User: Which surface of the target, a bacterial DUF86 domain-containing protein, does this antibody Fv cover?
Target: MDNEVVLNKLESLRRCLNRIQSKTPESYELLANDYDLQDIIVLNLERAIQTCVDIALHIISTQEINVPDTMSKAFFALTNAGLLNQETAERMAKAVGFRNTAVHAYQELDWQIIYSIITLRLDDFKAFAKQMYDLMEQQQPDKP
Starting design: VH: QVQLQQPGTDLVKPGASVKLSCKASGYNLIPVLFHWVKQRPGQGLEWIGNISPRFGEVNQNEKFKNKATLTVDKSSSTAYMHLSSLTSEDSAVYYCAIVHGIKFYWGQGTTLTVSS VL: DIVMTQSQKFMSTSVGDRVSVTCKASQNVEGYLAWYQQKPGQSPKALIYSATKRYSGVPDRFTGSGSGTDFTLTISDVQSEDLTEYFCEQHLFARLTFGGGTKLEIK

The predicted pose of the binder on its target:
Amino acid sequence: MDNEVVLNKLESLRRCLNRIQSKTPESYELLANDYDLQDIIVLNLERAIQTCVDIALHIISTQEINVPDTMSKAFFALTNAGLLNQETAERMAKAVGFRNTAVHAYQELDWQIIYSIITLRLDDFKAFAKQMYDLMEQQQPDKP
Amino acid sequence: QVQLQQPGTDLVKPGASVKLSCKASGYNLIPVLFHWVKQRPGQGLEWIGNISPRFGEVNQNEKFKNKATLTVDKSSSTAYMHLSSLTSEDSAVYYCAIVHGIKFYWGQGTTLTVSS
Amino acid sequence: DIVMTQSQKFMSTSVGDRVSVTCKASQNVEGYLAWYQQKPGQSPKALIYSATKRYSGVPDRFTGSGSGTDFTLTISDVQSEDLTEYFCEQHLFARLTFGGGTKLEIK
């Protein structure tokens, strides 16, 4: 893997997650009634998901791993190679499903569901990021 | 290259338990995933489960949830499968396998005989 | 679970012939499909990965084809050592399932 590319993407992910946490209101009703918060939360959630997919695809492209046909399957390709645990792969694949729904049906979003993701499921993204960071350190890809 | 060492045979009595081993050598085994596969005489291959030394995570075929317990010793690069309450239906060859890159490497298998 | 079906348990062929072994998956396996050869008393030997790519050292008379749910292993110019058993395997979700196997026999 390219260490600089992975670190840059991990930092981008960290910024997205911090932005979501800093803007998460105290209730879903406050989110549902504030168009500015809605825009900030959905944009950063979509970016966080896309960045995780991009990290997975980068690792796949730089290693001898079977190339998946869909973005959600990229995480299982990592699991097959022993690079990501099964539970995190499953949770990240579900996140791609939400991203696809949010992009195509924004006006029909259930803000209770979005609120539950940003309050209860951000740890899934953090677990993915930690496993990718630890992988990068263990492999030491820039050894002289 | 990667090599997997399994004991060739094991003979046990019905009702007993056995612990099968699979030692990997010649490779840095982090990250890898150990798979276990059962093959009865004249039958096809049946996936039992896998274990990740890096994560300690076990994923199992539901059929074997109460039969097989998977463990691993990182320091010796050895995966283990404990089979409990043995019956004649457990008489089989048990393979271990790992993925290295895109290639599967298979052990030679342990032939387990449960005398009825 | 993804079920892998090899509808023919036995196939008769002759040295020098062309034979095709088929495998059907119960759902799209997205190219996470492998073919194996197994001789009696031996561990499985991998022939094909990603549905169509040969492992290093596998003779070019072995060809994998197909996608999605329908896959074929073709052996051209069959040799006497090829008269053994072949099975497919999928690992799409890091969980393995196998076809029942197809034994090639002399005609």
């Amino acid at each position: 893997m390219d260490n600089e590319v992975v670190l840059n993407k991990l930092e981008s992910l960290r910024r997205c997650l911090n932005r979501i946490q800093s803007k998460t209101p105290e209730s879903y009703e406050l989110l549902a009634n504030d168009y500015d918060l809605q825009d900030i939360i959905v944009l950063n959630l979509e970016r966080a998901i896309q960045t995780c997919v991009d990290i997975a695809l980068h690792i796949i492209s730089t290693q001898e791993i079977n190339v998946p046909d869909t973005m959600s399957k990229a995480f299982f390709a990592l699991t097959n190679a022993g690079l990501l645990n099964q539970e995190t792969a499953e949770r990240m694949a579900k996140a791609v499903g939400f991203r696809n729904t949010a992009v195509h049906a924004y006006q029909e979003l259930d803000w209770q569901i979005i609120y539950s993701i940003i309050t209860l499921r951000l740890d899934d993204f953090k677990a993915f990021a930690k496993q990718m960071y630890d992988l990068m350190e263990q492999q030491q890809p820039d050894k002289p | 290259q990667v090599q997997l060492q399994q004991p060739g045979t094991d003979l046990v009595k019905p009702g007993a338990s056995v612990k099968l081993s699979c030692k990997a050598s010649g490779y840095n085994l982090i990250p890898v995933l150990f798979h276990w596969v059962k093959q009865r005489p004249g039958q096809g291959l049946e996936w039992i489960g896998n274990i990740s030394p890096r994560f300690g995570e076990v994923n199992q075929n539901e059929k074997f949830k109460n039969k097989a317990t998977l463990t691993v010793d990182k320091s010796s690069s050895t995966a283990y499968m404990h089979l409990s309450s043995l019956t004649s239906e457990d008489s089989a060859v048990y393979y271990c396998a790992i993925v290295h890159g895109i290639k599967f490497y298979w052990g030679q298998g342990t032939t387990l005989t449960v005398s009825s | 679970d993804i079920v892998m079906t090899q509808s023919q348990k036995f196939m008769s062929t002759s040295v020098g012939d062309r034979v095709s072994v088929t495998c059907k998956a119960s759902q799209n396996v997205e190219g996470y499909l492998a073919w194996y050869q197994q001789k009696p008393g031996q561990s499985p030997k991998a022939l094909i990965y990603s549905a169509t790519k040969r492992y290093s050292g596998v003779p070019d008379r072995f060809t994998g084809s197909g996608s999605g749910t329908d896959f074929t292993l073709t052996i051209s110019d069959v040799q006497s050592e090829d008269l053994t058993e072949y099975f497919c395997e999928q690992h799409l979700f890091a969980r393995l399932t196998f076809g029942g196997g197809t034994k090639l026999e002399i005609k």

Advisor: It covers a patch of helices and their connecting loops, mainly target residues 63 to 87, with a further helix around Gln131 and Leu135. Numbering is sequential along each chain, and binder residues carry VH or VL. All structures and effects of replacements here are inferred from prediction, not measured. Each variant is compared with the reference, the best design so far.

User: I can only afford variants that improve binding. Does VH R54W + VL E30Q + VL Y32Q qualify?

Advisor: It doesn't; predicted binding drops sharply, with no reliable pose. In the reference, VH Arg54 hydrogen-bonds to the target backbone at Leu83 and Gln131, VL Glu30 pairs with target Lys73, and VL Tyr32 lies against Asn66 and Ala77. Losing either charge or the ring could be responsible.

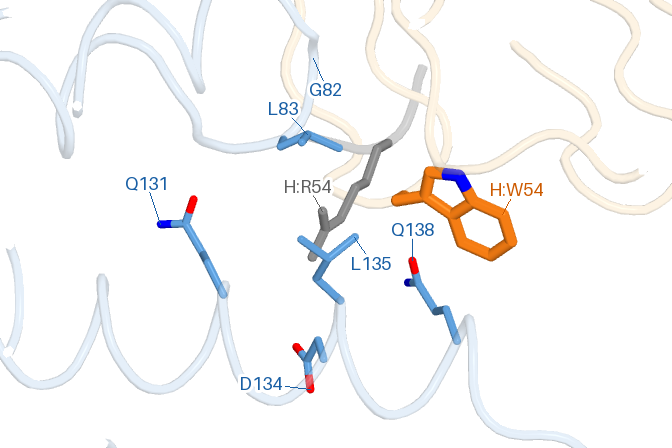
VH R54W near target Leu83, Gln131 and Leu135, with the old side chain gray, the new one orange and target residues blue. Dashes in these pictures mark polar contacts in a single prediction; the text counts only contacts that most of the models share.

User: Does VH L33T + VH F55L weaken the interaction?

Advisor: Yes, the predicted interaction is much weaker, and the Fv cannot be placed confidently. VH Leu33 only grazes the target, whereas VH Phe55 rests on Leu83, Leu84, Asn85 and Gln131. Leucine may cover that patch poorly, though its effect isn't isolated.

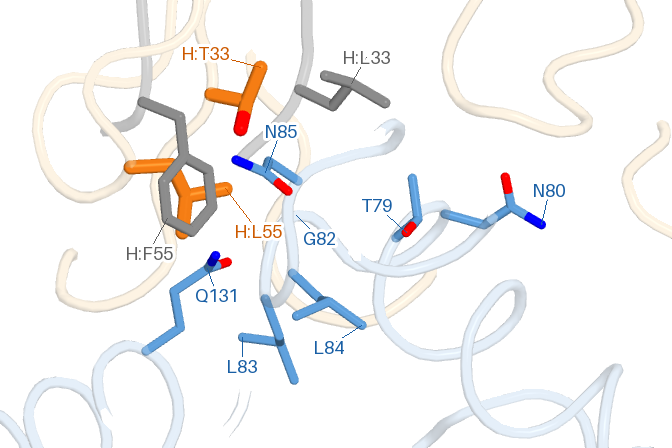
VH F55L + VH L33T near target Asn80, Leu83, Leu84 and Asn85.

User: With VH S52N + VL Y32F + VL S50N, would the complex be more or less stable?

Advisor: More stable, as modelled, and this becomes the reference. VH Asn52 hydrogen-bonds to the backbone of target Gly82, where serine made no lasting contact. VL Phe32 gives up tyrosine's hydrogen bond to Asn66 but extends its packing to Pro68, Lys73 and Phe76. VL Asn50 loses serine's bond to Asn66. The added contacts plausibly outweigh those losses.

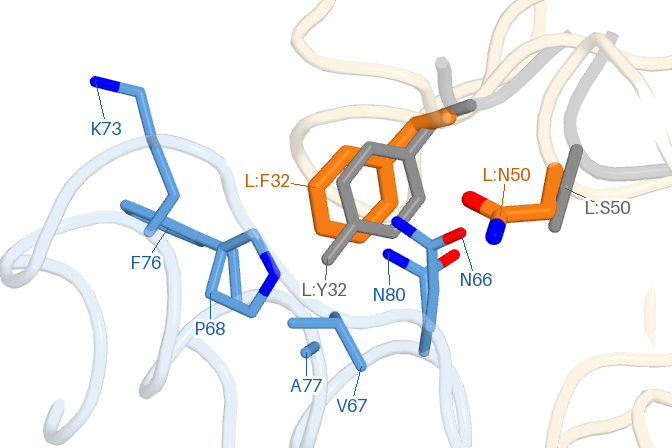
VL Y32F + VL S50N near target Asn66, Pro68 and Ala77.

User: What's VH G101V + VL F32M + VL Y49W likely to do to binding?

Advisor: Likely diminish it greatly; no dependable pose emerges. Methionine replaces the broadly packed VL Phe32 ring, valine adds bulk at VH 101 beside target Glu64, and tryptophan enlarges a VL framework residue with no steady contact. Poorer packing or crowding could explain it.

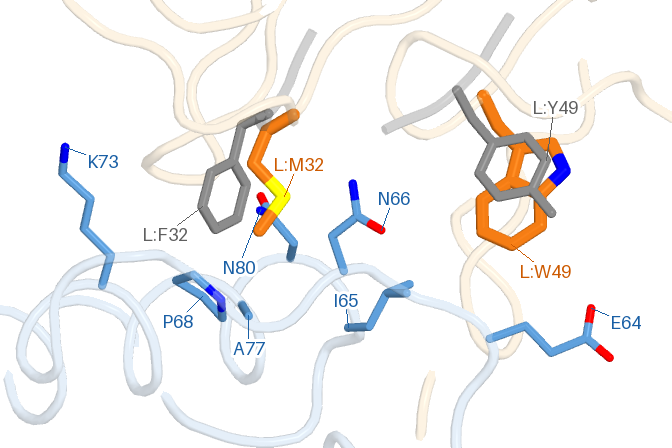
VL F32M + VL Y49W near target Glu64, Asn66 and Pro68.

User: Briefly: VH R54L + VH N59H and binding?

Advisor: Predicted to impair it severely, leaving the pose uncertain. Leucine cannot make VH Arg54's hydrogen bonds to the target backbone. VH Asn59 only brushes Gln86, so the arginine is the likelier loss.

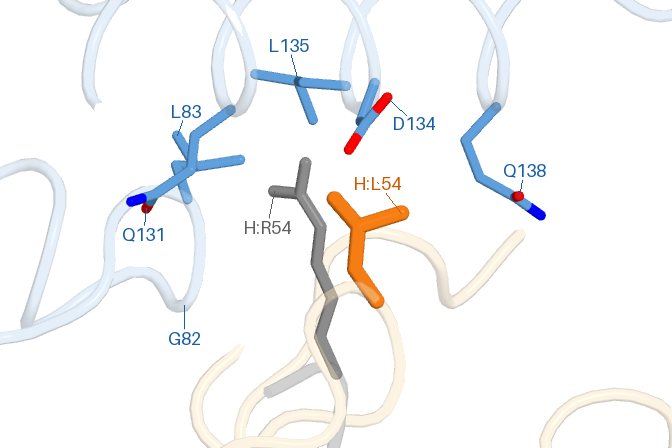
VH R54L near target Leu83, Gln131 and Leu135.

User: Label VH R54L + VH I102K + VL L92Q as gain, loss or neutral.

Advisor: A large predicted loss, again without a trustworthy pose. VH Arg54 goes, along with VH Ile102's packing on target Glu64, Ile65 and Asn66, and VL Leu92's on Lys73. The repeated losses suggest that the arginine matters, though it never changes alone.

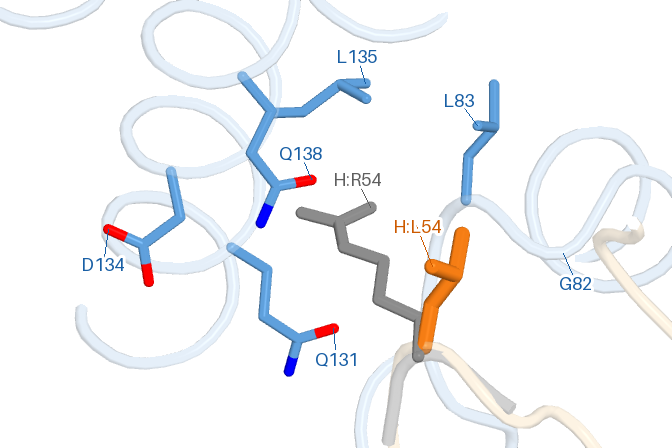
VH R54L near target Leu83 and Gln131, with the variant laid onto the earlier design's pose.

User: Does VH V32S + VH G101T + VL G31D earn a place in my budget?

Advisor: It doesn't; computed binding falls steeply. VL Asp31 gains a hydrogen bond to target Asn66, but VH Ser32 loses valine's light contact and VH Thr101 merely skims the surface. VH Pro31 and Arg54 both lose contacts with target Leu83, suggesting that the VH loops shift.

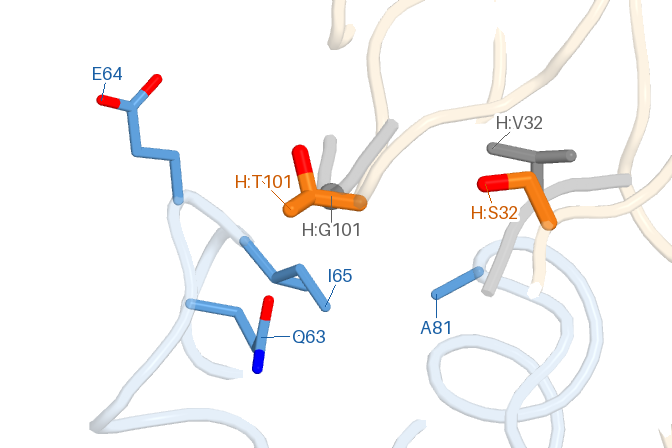
VH G101T + VH V32S near target Gln63, Glu64 and Ala81.

User: Does VH I102S weaken the interaction?

Advisor: No, the predicted interaction tightens, making this the new reference. In CDR-H3, isoleucine packs on target Glu64 through Asn66, with a main-chain hydrogen bond to Glu64. Serine instead hydrogen-bonds to the backbone of Glu64 and Asn66, and VL Asn50 settles against Asn66. A small hydroxyl side chain appears to suit this loop's exposed backbone better than a hydrophobic one.

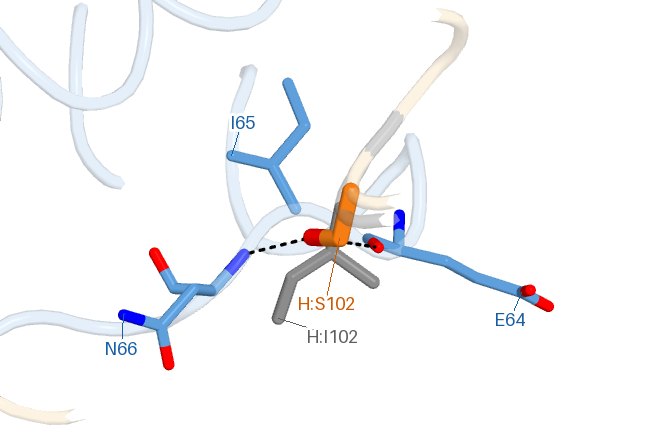
VH I102S beside target Glu64, Ile65 and Asn66.

User: Would VH G101K make the complex more or less stable?

Advisor: Much less stable, by prediction. Where glycine hardly meets the target, lysine forms a salt bridge with Glu64. However, VH Ser102 loses its bond to Glu64's backbone, and VL Glu30 its bonds to Asn66 and Asp69. Given the valine and threonine variants too, this position probably needs glycine's small size or flexibility.

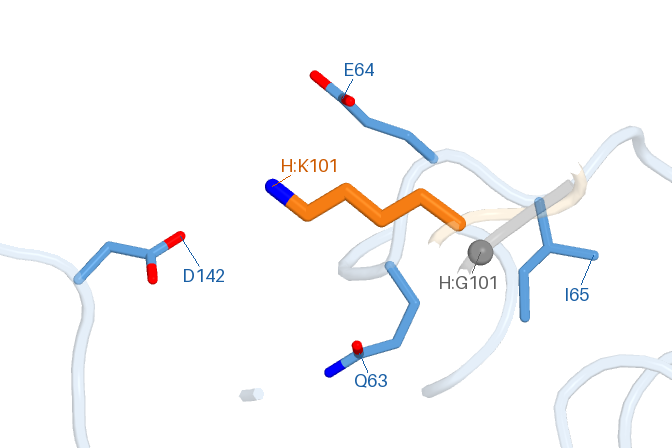
VH G101K near target Gln63, Glu64 and Ile65.

User: What's VH P53R likely to do?

Advisor: Likely diminish binding. Neither residue contacts the target steadily. Neighbouring VH Arg54 loses its bond to target Leu83, although VL Ala94 gains one to Asn80. Proline may help hold CDR-H2 in shape.

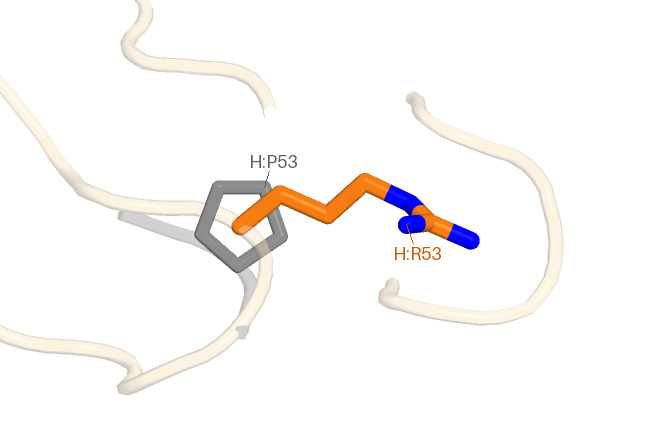
VH P53R, with no target residue close enough to draw.

User: Briefly: VH V99T + VL T52S + VL F93T and binding?

Advisor: Predicted to improve it, so all three enter the reference. VH 99 shifts from target Asn80 to Ala81, and VL 52 stays off the interface. VL Thr93 gives up phenylalanine's packing on Lys73 and Phe76 and its bond to Gln86. Elsewhere, VL Asn50 gains a bond to Glu64's backbone, while CDR-H2 sheds some contacts. These mixed changes don't clearly explain the gain.

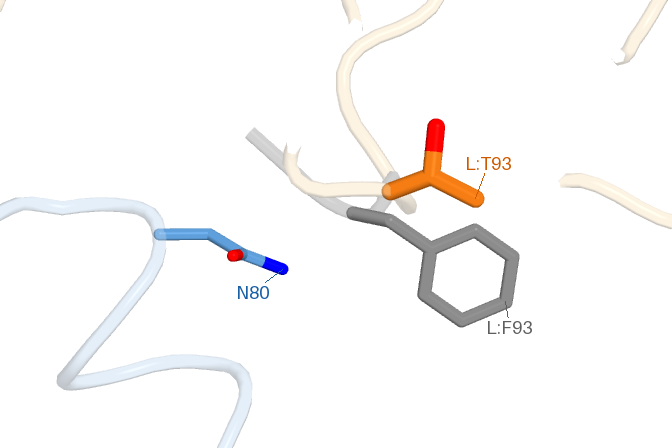
VL F93T near target Asn80, with the old binder laid onto the new pose.

User: Gain, loss or neutral for VH I30H + VH V32I + VL E30R?

Advisor: A large modelled loss. VL Arg30 forms a salt bridge with target Asp69, relieving a like-charge pairing but sacrificing glutamate's bridge to Lys73. VH His30 loosens from Gln138, and VH Ile32 loses valine's packing on Gly82 and Leu83. The new charge pair apparently cannot compensate.

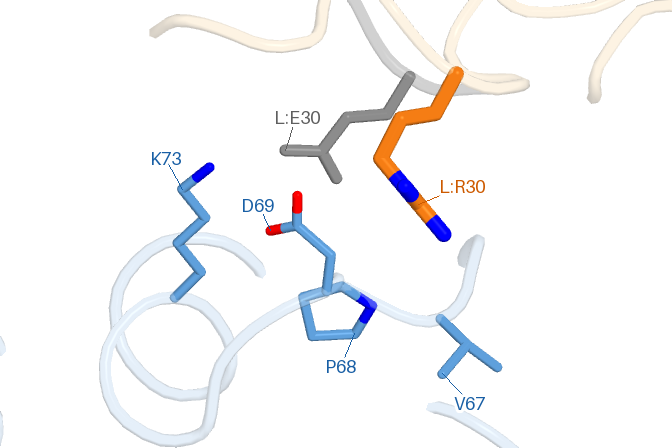
VL E30R near target Asp69 and Lys73.

User: Is VH N28K + VL F32M worth my budget?

Advisor: No, predicted binding is far lower. VH 28 loses only a faint contact with target Asp142. VL Met32 keeps Asn66 and Pro68 but misses Ala77. Both variants carrying this methionine fare badly, hinting that the flat ring fits better, though neither isolates it.

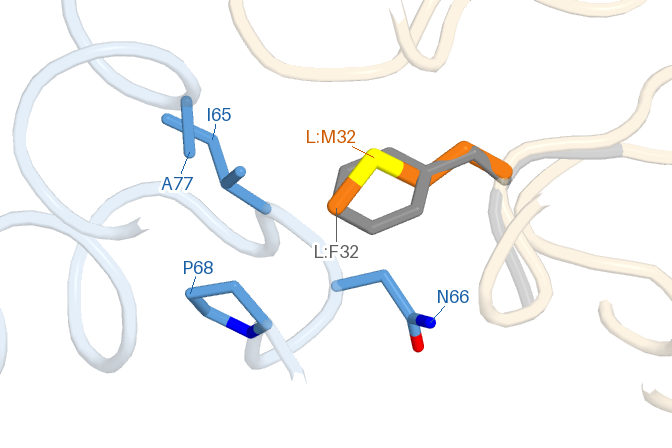
VL F32M near target Asn66, Pro68 and Ala77.

User: Does VH F55I + VL N50L weaken the interaction?

Advisor: Yes, greatly in the prediction, which yields no convincing pose. Isoleucine removes the VH ring lying on target Leu84, Asn85 and Gln131, and leucine cannot reproduce VL Asn50's hydrogen bond to Glu64's backbone. Either could matter.

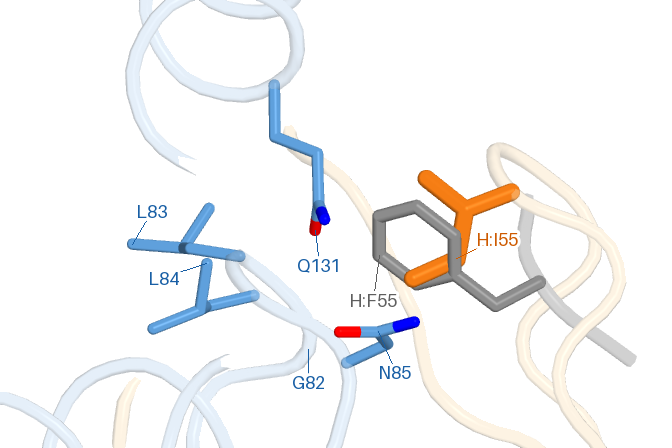
VH F55I near target Leu84, Asn85 and Gln131.

User: With VH N28G + VL L92I, is the complex more or less stable?

Advisor: More stable, as computed, and both are kept. VL Ile92 retains leucine's main-chain bond to target Asn80. VH Gly28 makes no steady contact, but adjacent VH Leu29 and Ile30 gain packing on Gln138 and Gln139, respectively. Glycine may let CDR-H1 settle against that helix, though the two replacements aren't separated.

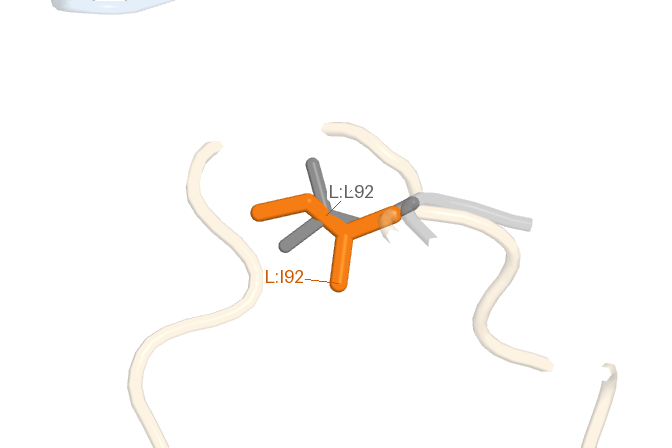
VL L92I, with no target residue near enough to draw.

User: Which design is best overall, and what does this target want?

Advisor: That last variant, predicted to bind far better than the start, with a confidently modelled interface. It carries VH N28G + S52N + V99T + I102S and VL Y32F + S50N + T52S + L92I + F93T.
Final design: VH: QVQLQQPGTDLVKPGASVKLSCKASGYGLIPVLFHWVKQRPGQGLEWIGNINPRFGEVNQNEKFKNKATLTVDKSSSTAYMHLSSLTSEDSAVYYCAITHGSKFYWGQGTTLTVSS VL: DIVMTQSQKFMSTSVGDRVSVTCKASQNVEGFLAWYQQKPGQSPKALIYNASKRYSGVPDRFTGSGSGTDFTLTISDVQSEDLTEYFCEQHITARLTFGGGTKLEIK

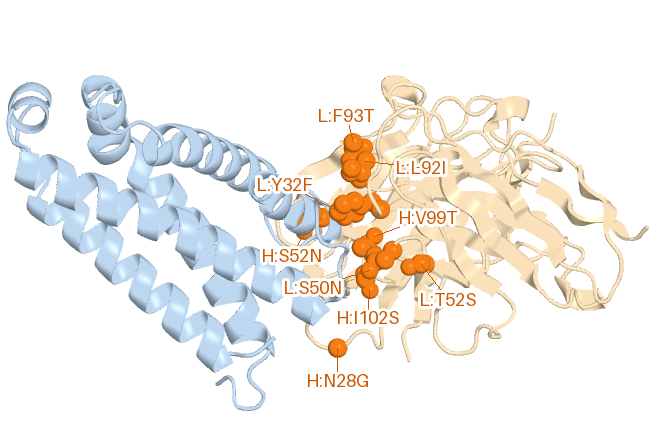
The whole final complex, with the target pale blue, the binder pale orange and side chains that differ from the start as orange spheres.

The predictions favor hydrogen bonds to the target's backbone: from serine at VH 102 and asparagine at VL 50 along the Glu64 to Asn66 loop, asparagine at VH 52 to Gly82, and arginine at VH 54 to Gln131. They favor aromatic rings at VH 55, over target Leu84 and Asn85, and at VL 32, over Pro68 and Ala77. Glutamate at VL 30 pairs with target Lys73, while hydrophobic VH residues 29 to 31 cover the helix around Leu135 and Gln139.

They disfavor replacing VH Gly101 with something larger, or VH Pro53 with arginine, and gaining a salt bridge at the cost of existing hydrogen bonds. Variants that swap VH Phe55 or VL Phe32 for nonaromatic residues, or remove VH Arg54, also fare poorly. Only the preferences at VH 53, 101 and 102 rest on single replacements; the others are inferred from combinations and contacts.